# Minibinder variants against an AMIN-like domain

The target is an AMIN-like domain-containing protein from Gammaproteobacteria.

Target sequence: MKTNISGYFGLLTVLISLSNTTLAAPCTAYNTITKVTNTSIGNYDYVIFSIKKSSAPAYTVNSVTPPFYFDPSGNAVSVNGSAFKKIQFTGVEWMCSIPEVFQLPKIQIKDIKRTGQFEGVISYTVGYSNIPLTPPSQYITTYNYNAPGPLWKVVMKFKKN

Starting binder sequence: MKYYSIVIAKSTDKGTKSKNFIVSKEDFKKFGKKLSKLDKEEGYILLDIEEIPYEEAMKRLKQ

Backbone model:
Amino acid sequence: MKTNISGYFGLLTVLISLSNTTLAAPCTAYNTITKVTNTSIGNYDYVIFSIKKSSAPAYTVNSVTPPFYFDPSGNAVSVNGSAFKKIQFTGVEWMCSIPEVFQLPKIQIKDIKRTGQFEGVISYTVGYSNIPLTPPSQYITTYNYNAPGPLWKVVMKFKKN
Amino acid sequence: MKYYSIVIAKSTDKGTKSKNFIVSKEDFKKFGKKLSKLDKEEGYILLDIEEIPYEEAMKRLKQ
Repeated sequence: MKTNISGYFGLLTVLISLSNTTLAAPCTAYNTITKVTNTSIGNYDYVIFSIKKSSAPAYTVNSVTPPFYFDPSGNAVSVNGSAFKKIQFTGVEWMCSIPEVFQLPKIQIKDIKRTGQFEGVISYTVGYSNIPLTPPSQYITTYNYNAPGPLWKVVMKFKKN
Repeated sequence: MKYYSIVIAKSTDKGTKSKNFIVSKEDFKKFGKKLSKLDKEEGYILLDIEEIPYEEAMKRLKQ
């Protein structure tokens, strides 16, 4: 016998389960972060987000300070670093089951943690040294480009030194 | 022996222009200097980098 809050939840779940309502969506699904990587090359440290989407992903990047908590659980998230940028994607619902492939720490970038996944918003917080203090910030910019396929690259760029 | 596939891009009047490089691990630091120069002089920016195995690198280098 079925206890059934699942009946009414099931109606939404039926619609949602065909549209990938789980955290671990296939990497072929739209509105999905398929990979998050970091690298050091030339004079820069980079964070690279690969997002399968039909249009350019909407995102914001803001300076933030600890403590950090995961949205929506409220669980504490420890991010190493002395300065922090939070990138927040909207219209991005999913991630591959293991999208993060990190090689940390680097000279500038010290840590990269997911700090939210709620209602089509996914966020990451990047910890960095922000050294040297001249110029005042070692974060440079974030930019995006469409790669072949419905695949977008969103790239956070930091000075290495 | 490990290799990197590196994609850079820039915007032009006619759209996005991209380049792909296959670079050995030994040449990675030297390529970093080339990338810095392409950024400064031609406006190319890093789009992607992926470590690939030797067999895949050799296949791509043959075209």

Every structure and binding outcome here is a prediction from modeling, not a measurement.

## The binder's third strand and helix

What does Gly32Trp/Leu46Val do to the starting binder, whose helix residue Gly32 grazes target Ile41 and Gly42, while its third-strand Leu46 rests on target Tyr46 and forms a backbone hydrogen bond to Tyr143?

Prediction: The variant is less likely to bind, and the model cannot place it reliably. Crowding by tryptophan or valine's shorter reach could be responsible.

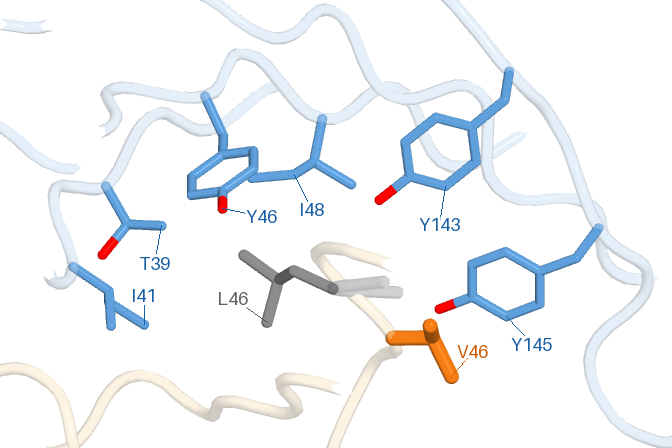
Leu46Val, with the old side chain gray, the new one orange, and target residues including Ile41, Tyr46 and Tyr143 blue. Each close-up shows one of several predicted models, with close polar atoms joined by dashes; a bond that most other predictions lack is treated as absent in the text.

How does Ile45Tyr/Leu47Tyr fare, given that third-strand Ile45 touches target Tyr143 and Tyr145, and binder Leu47 touches target Tyr145 and Lys153?

Prediction: The calculation disfavors it and finds no dependable binding arrangement. Two added rings may be too bulky beside the target's tyrosines.

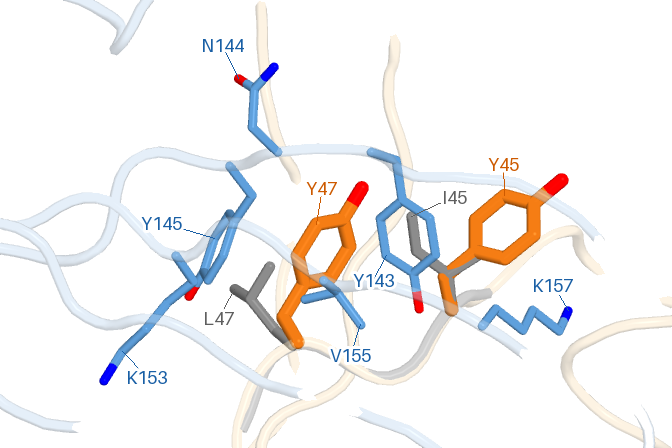
Ile45Tyr/Leu47Tyr near target Tyr143, Tyr145 and Lys153.

What about Asp39Phe/Leu47Glu, which changes the helix residue salt-bridged to target Lys157 and the leucine against target Tyr145 and Lys153?

Prediction: Computed affinity falls sharply, and the binder's placement is uncertain. Removing a charge pair and putting charge at a packing position could each contribute.

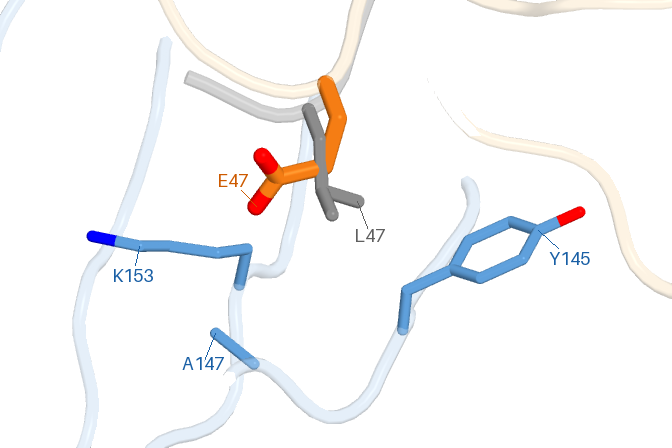
Leu47Glu, overlaid on the earlier pose, near target Tyr145, Ala147 and Lys153.

What happens with Ile45Asp, at the third-strand residue lying against target Tyr143 and Tyr145?

Prediction: Modeled binding is greatly improved, and this variant becomes the running best. Aspartate keeps both ring contacts and adds a hydrogen bond to target Tyr145. Tyrosine has a polar hydroxyl as well as a ring, so an acceptor probably suits this spot better than a hydrocarbon.

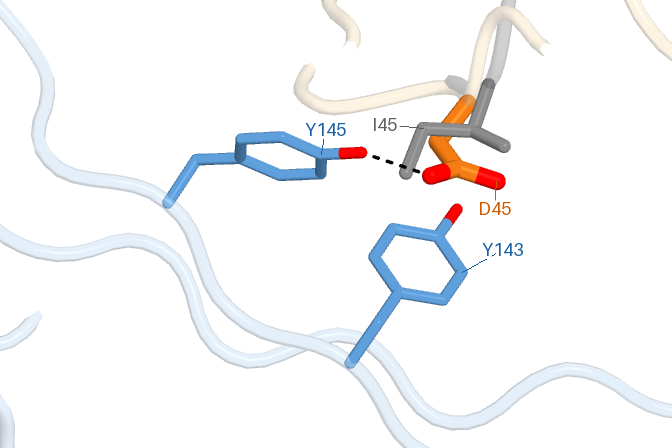
Ile45Asp beside target Tyr143 and Tyr145.

How does Leu46Gly compare, where the binder's leucine meets target Tyr46 and its backbone bonds to target Tyr143?

Prediction: It is strongly disfavored, with no reliable placement. Glycine removes the packing side chain and may loosen the strand that supplies the backbone bond.

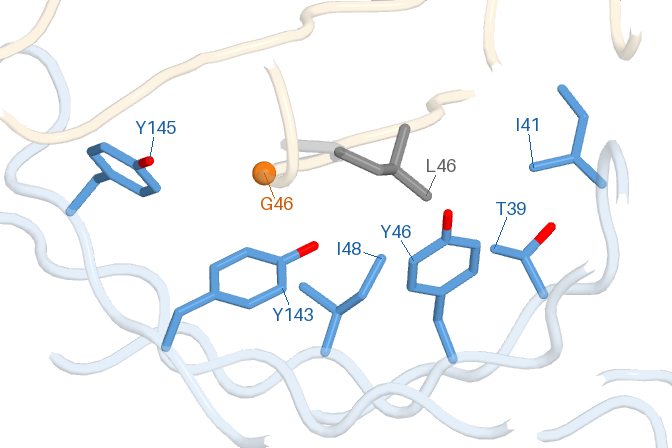
Leu46Gly, overlaid on the earlier pose, near target Ile41, Tyr46 and Tyr143.

## The binder's helix and first two strands

What follows from Ala9Phe/Asp39Phe, when first-strand Ala9 touches target Tyr145 and the helix's Asp39 pairs with target Lys157?

Prediction: Binding is far less likely, by the model. Binder Phe9 meets target Tyr143 and Tyr145, and binder Phe39 meets target Ile41 and Tyr44. However, binder Asp45 leaves target Tyr145 for Tyr46 and Lys157, and binder Phe31 loses target Ile41. The new rings seem to displace better contacts.

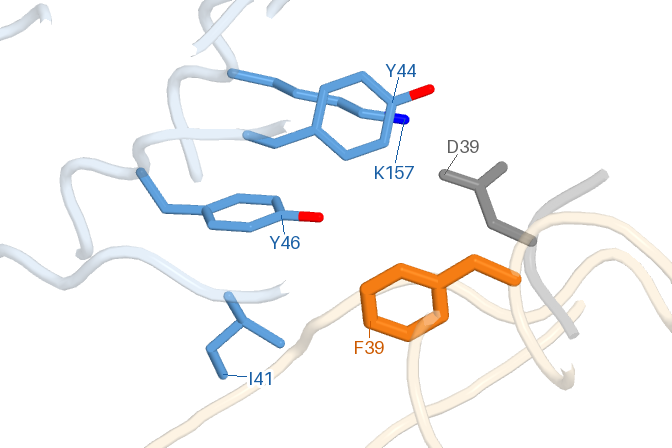
Asp39Phe among target Ile41, Tyr44, Tyr46 and Lys157.

What does Leu35Pro do at a helix position that leans on target Ile41?

Prediction: Expected affinity falls steeply, and no trustworthy arrangement emerges. Proline lacks the backbone hydrogen a helix needs, so it probably distorts the helix besides removing leucine's contact.

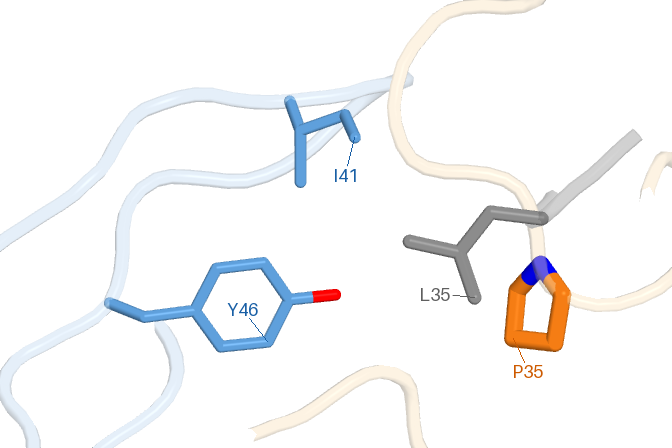
Leu35Pro, overlaid on the earlier pose, near target Ile41 and Tyr46.

How does Thr16Tyr/Gly32His fare, with second-strand Thr16 against target Tyr145 and binder Gly32 just brushing target Ile41 and Gly42?

Prediction: Modeled binding is reduced. Binder Tyr16 keeps the Tyr145 contact, touches target Asn146 and bonds to its backbone. Binder His32 settles against target Ile41, which binder Phe31 loses. That loss may outweigh the additions, though neither change is tested alone.

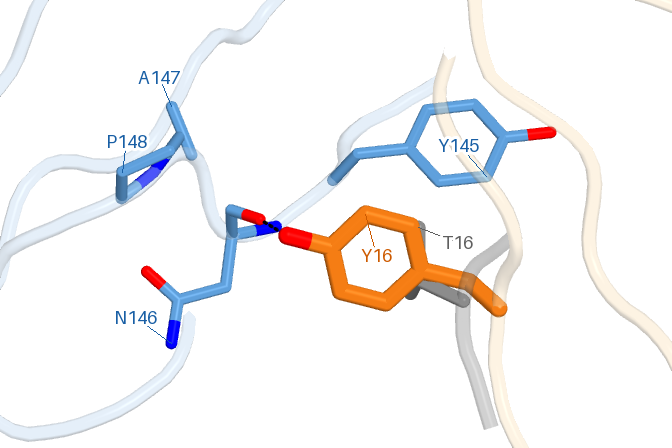
Thr16Tyr beside target Tyr145, Asn146, Ala147 and Pro148.

What about Gly32Asp/Asp48Val, changing that same glycine and the third-strand aspartate that touches and salt-bridges target Lys153?

Prediction: The calculation heavily disfavors the pair and leaves its placement unresolved. Valine cannot form the salt bridge, and a charge near target Ile41 may add a penalty.

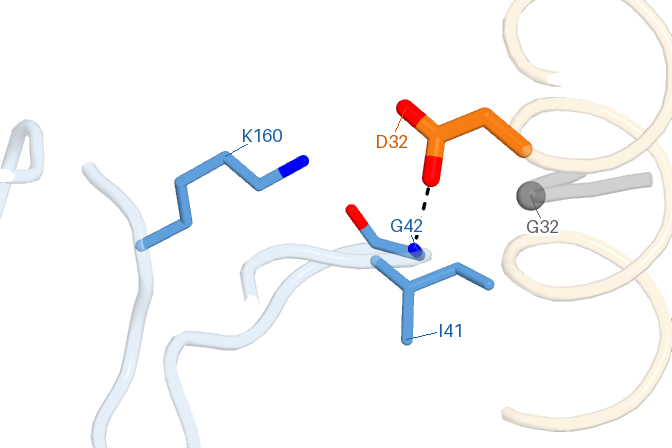
Gly32Asp near target Ile41, Gly42 and Lys160.

What happens with Ser11Lys, at a first-strand serine that only skims target Tyr145 in the running best?

Prediction: Computed affinity rises, and the change is carried forward with Ile45Asp. Lysine lies against target Tyr145 and hydrogen-bonds to the backbone of Asn144, although binder Leu47 loses touch with target Lys153. Lysine's longer reach likely explains the gain.

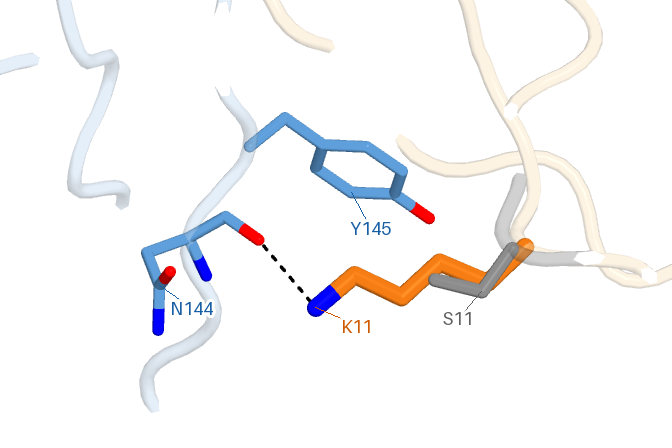
Ser11Lys beside target Asn144 and Tyr145.

How does Ala9Trp/Lys11Glu compare, when both binder residues touch target Tyr145, alanine's backbone bonds to it, and lysine bonds to target Asn144?

Prediction: The variant is much less likely to bind. Tryptophan contacts target Tyr143 and Tyr145, but glutamate finds no lasting partner. Although other contacts form, binder Asp39 loses its salt bridge, and binder Ser36 and Asp45 lose hydrogen bonds to target Asn43 and Tyr145, respectively. Bulk, charge reversal or both may shift the interface.

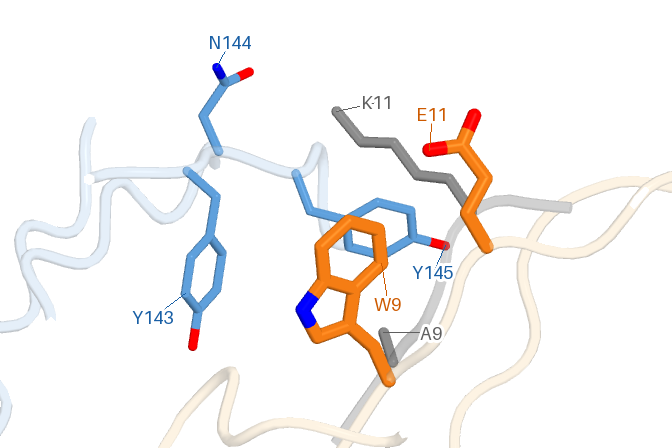
Ala9Trp/Lys11Glu near target Tyr143, Asn144 and Tyr145.

## Polar positions in and around the interface

What does Asp45Gln do, where the binder's aspartate touches target Tyr143 and Tyr145 and hydrogen-bonds to the latter?

Prediction: Expected affinity falls. Glutamine stays on target Tyr143 but trades Tyr145 for a hydrogen bond to Lys157, while binder Leu47 regains target Lys153. This suggests that Tyr145 is the more valuable partner here.

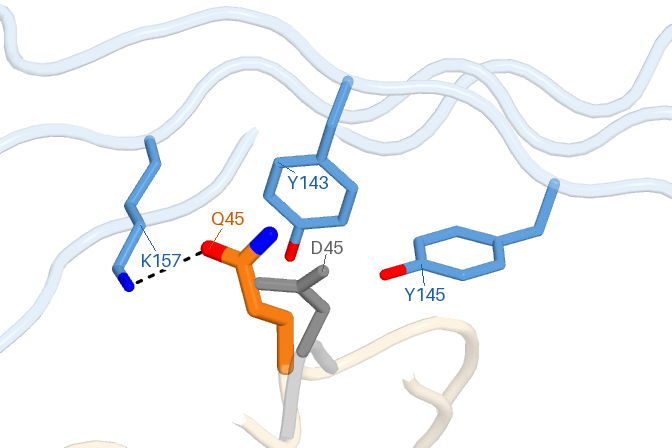
Asp45Gln with target Tyr143, Tyr145 and Lys157.

What about Asp39Glu, at the helix residue that now touches target Tyr44 as well as pairing with Lys157?

Prediction: Modeled binding is essentially unchanged, so aspartate stays. Glutamate keeps both contacts and adds a hydrogen bond to target Tyr46 without evident benefit. Charge may matter more than length.

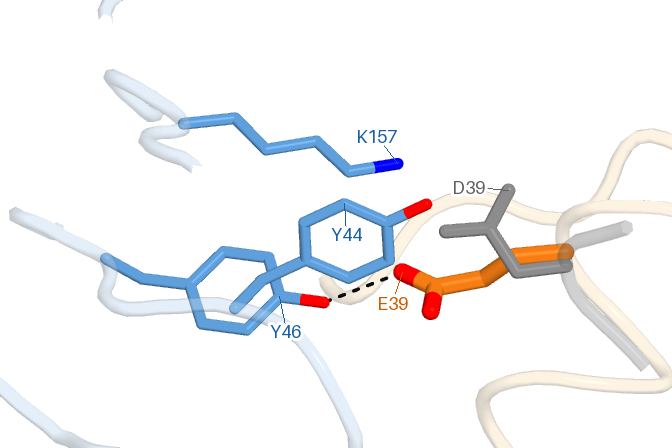
Asp39Glu with target Tyr44, Tyr46 and Lys157.

How does Lys2Glu/Lys10Tyr fare, when the binder's loop residue Lys2 has no stable target contact and its first-strand Lys10 merely grazes target Tyr145?

Prediction: The calculation disfavors it. Neither new residue holds a target contact. Binder Ala9 loses target Tyr145 and binder Lys11 its bond to target Asn144, while the helix gains bonds to target Asn43 and Tyr44. The effect appears indirect, and the contacts do not reveal its cause.

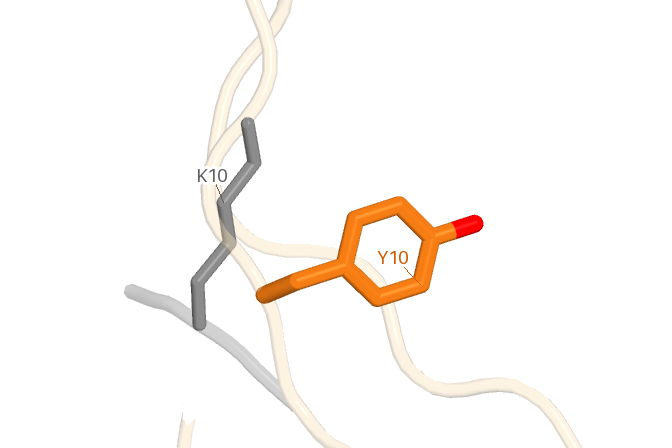
Lys10Tyr, with the old binder overlaid on the new pose and no target residue near enough to draw.

What follows from Phe28Met/Ser36Asn in the helix, where phenylalanine rests on target Ile41 and serine bonds to the backbone of target Asn43?

Prediction: The pair is favored and joins the running best. Methionine keeps the Ile41 contact, which binder Leu46 now shares. Asparagine retains the backbone bond, fits against target Gly42 and Asn43, and adds another hydrogen bond to Asn43. That closer fit to the loop may help, but the two changes cannot be credited separately.

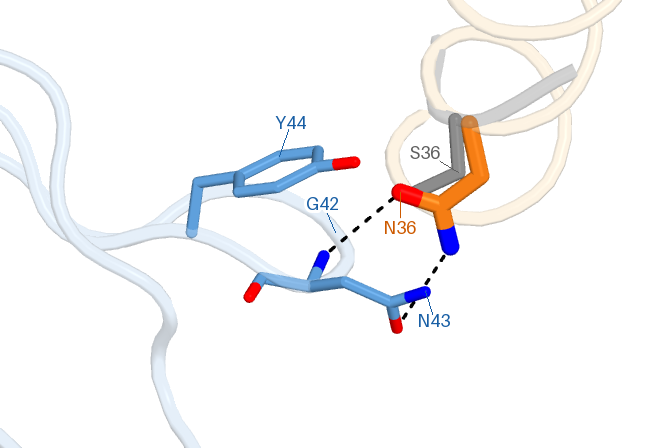
Ser36Asn near target Gly42, Asn43 and Tyr44, with the old binder overlaid on the new pose.

What does Asn36Arg do at this contact with target Gly42 and Asn43?

Prediction: By the model, binding is less likely. Arginine only brushes target Asn43, and the hydrogen bonds disappear, perhaps because it is too long to nestle against the loop.

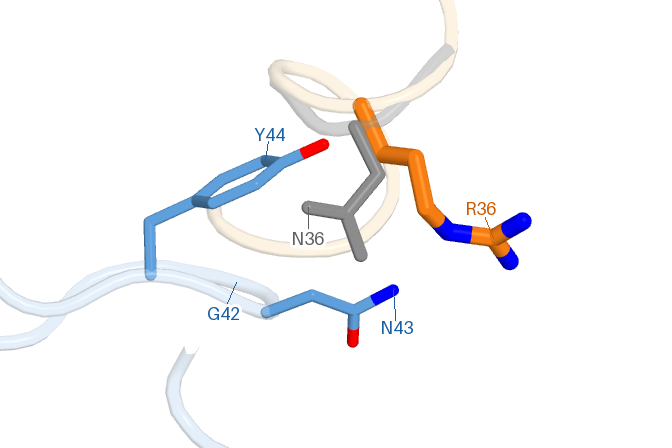
Asn36Arg near target Gly42, Asn43 and Tyr44.

How does Asp45Glu compare, at the aspartate that touches target Tyr143 and Tyr145 and bonds to the latter?

Prediction: Computed affinity holds about level, and aspartate is kept. Glutamate gives up packing against target Tyr145 but preserves the hydrogen bond and the Tyr143 contact, consistent with that bond being what matters.

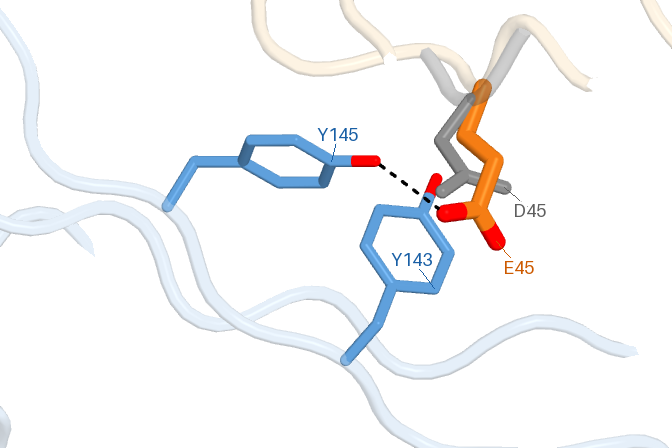
Asp45Glu beside target Tyr143 and Tyr145.

## The whole interface

The best design overall carries Ser11Lys/Phe28Met/Ser36Asn/Ile45Asp. Its predicted binding is greatly improved over the start, and its interface is modeled with confidence.

Final binder sequence: MKYYSIVIAKKTDKGTKSKNFIVSKEDMKKFGKKLNKLDKEEGYDLLDIEEIPYEEAMKRLKQ

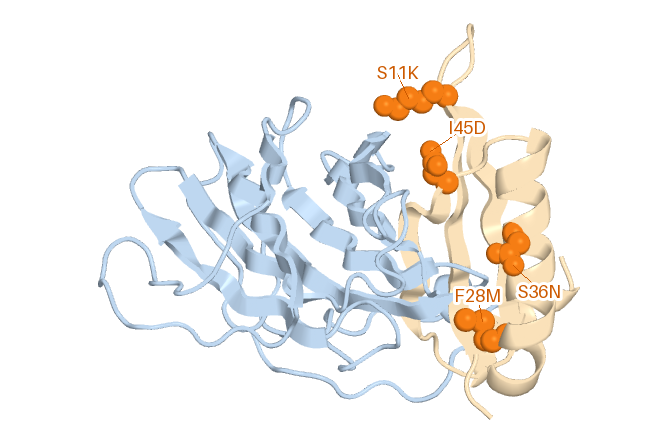
The final complex, with the target pale blue, the binder pale orange and side chains that differ from the start as orange spheres.

Around target Tyr143, Asn144 and Tyr145, the predictions favor packing combined with hydrogen bonds. That means an acidic side chain at binder position 45, where aspartate and glutamate do about equally well, and a long donor such as lysine at 11. Binder Ala9, Thr16 and Leu47 complete the packing around Tyr145.

Target Ile41 is covered by hydrophobic side chains at binder positions 28, 31, 35 and 46, with Leu46 also bonding through its backbone to target Tyr143. A compact polar residue at binder position 36 suits the neighboring target loop. Acids at binder positions 39 and 48 meet the target's lysines, the first pairing with Lys157 and the second with Lys35 and Lys153.

The predictions argue against proline at binder position 35, glycine at 46, arginine at 36, and isoleucine or glutamine at 45. They also disfavor variants that put large rings at 9, replace Gly32 or Leu47, or remove the acid at 39 or 48, although that evidence comes only from paired changes.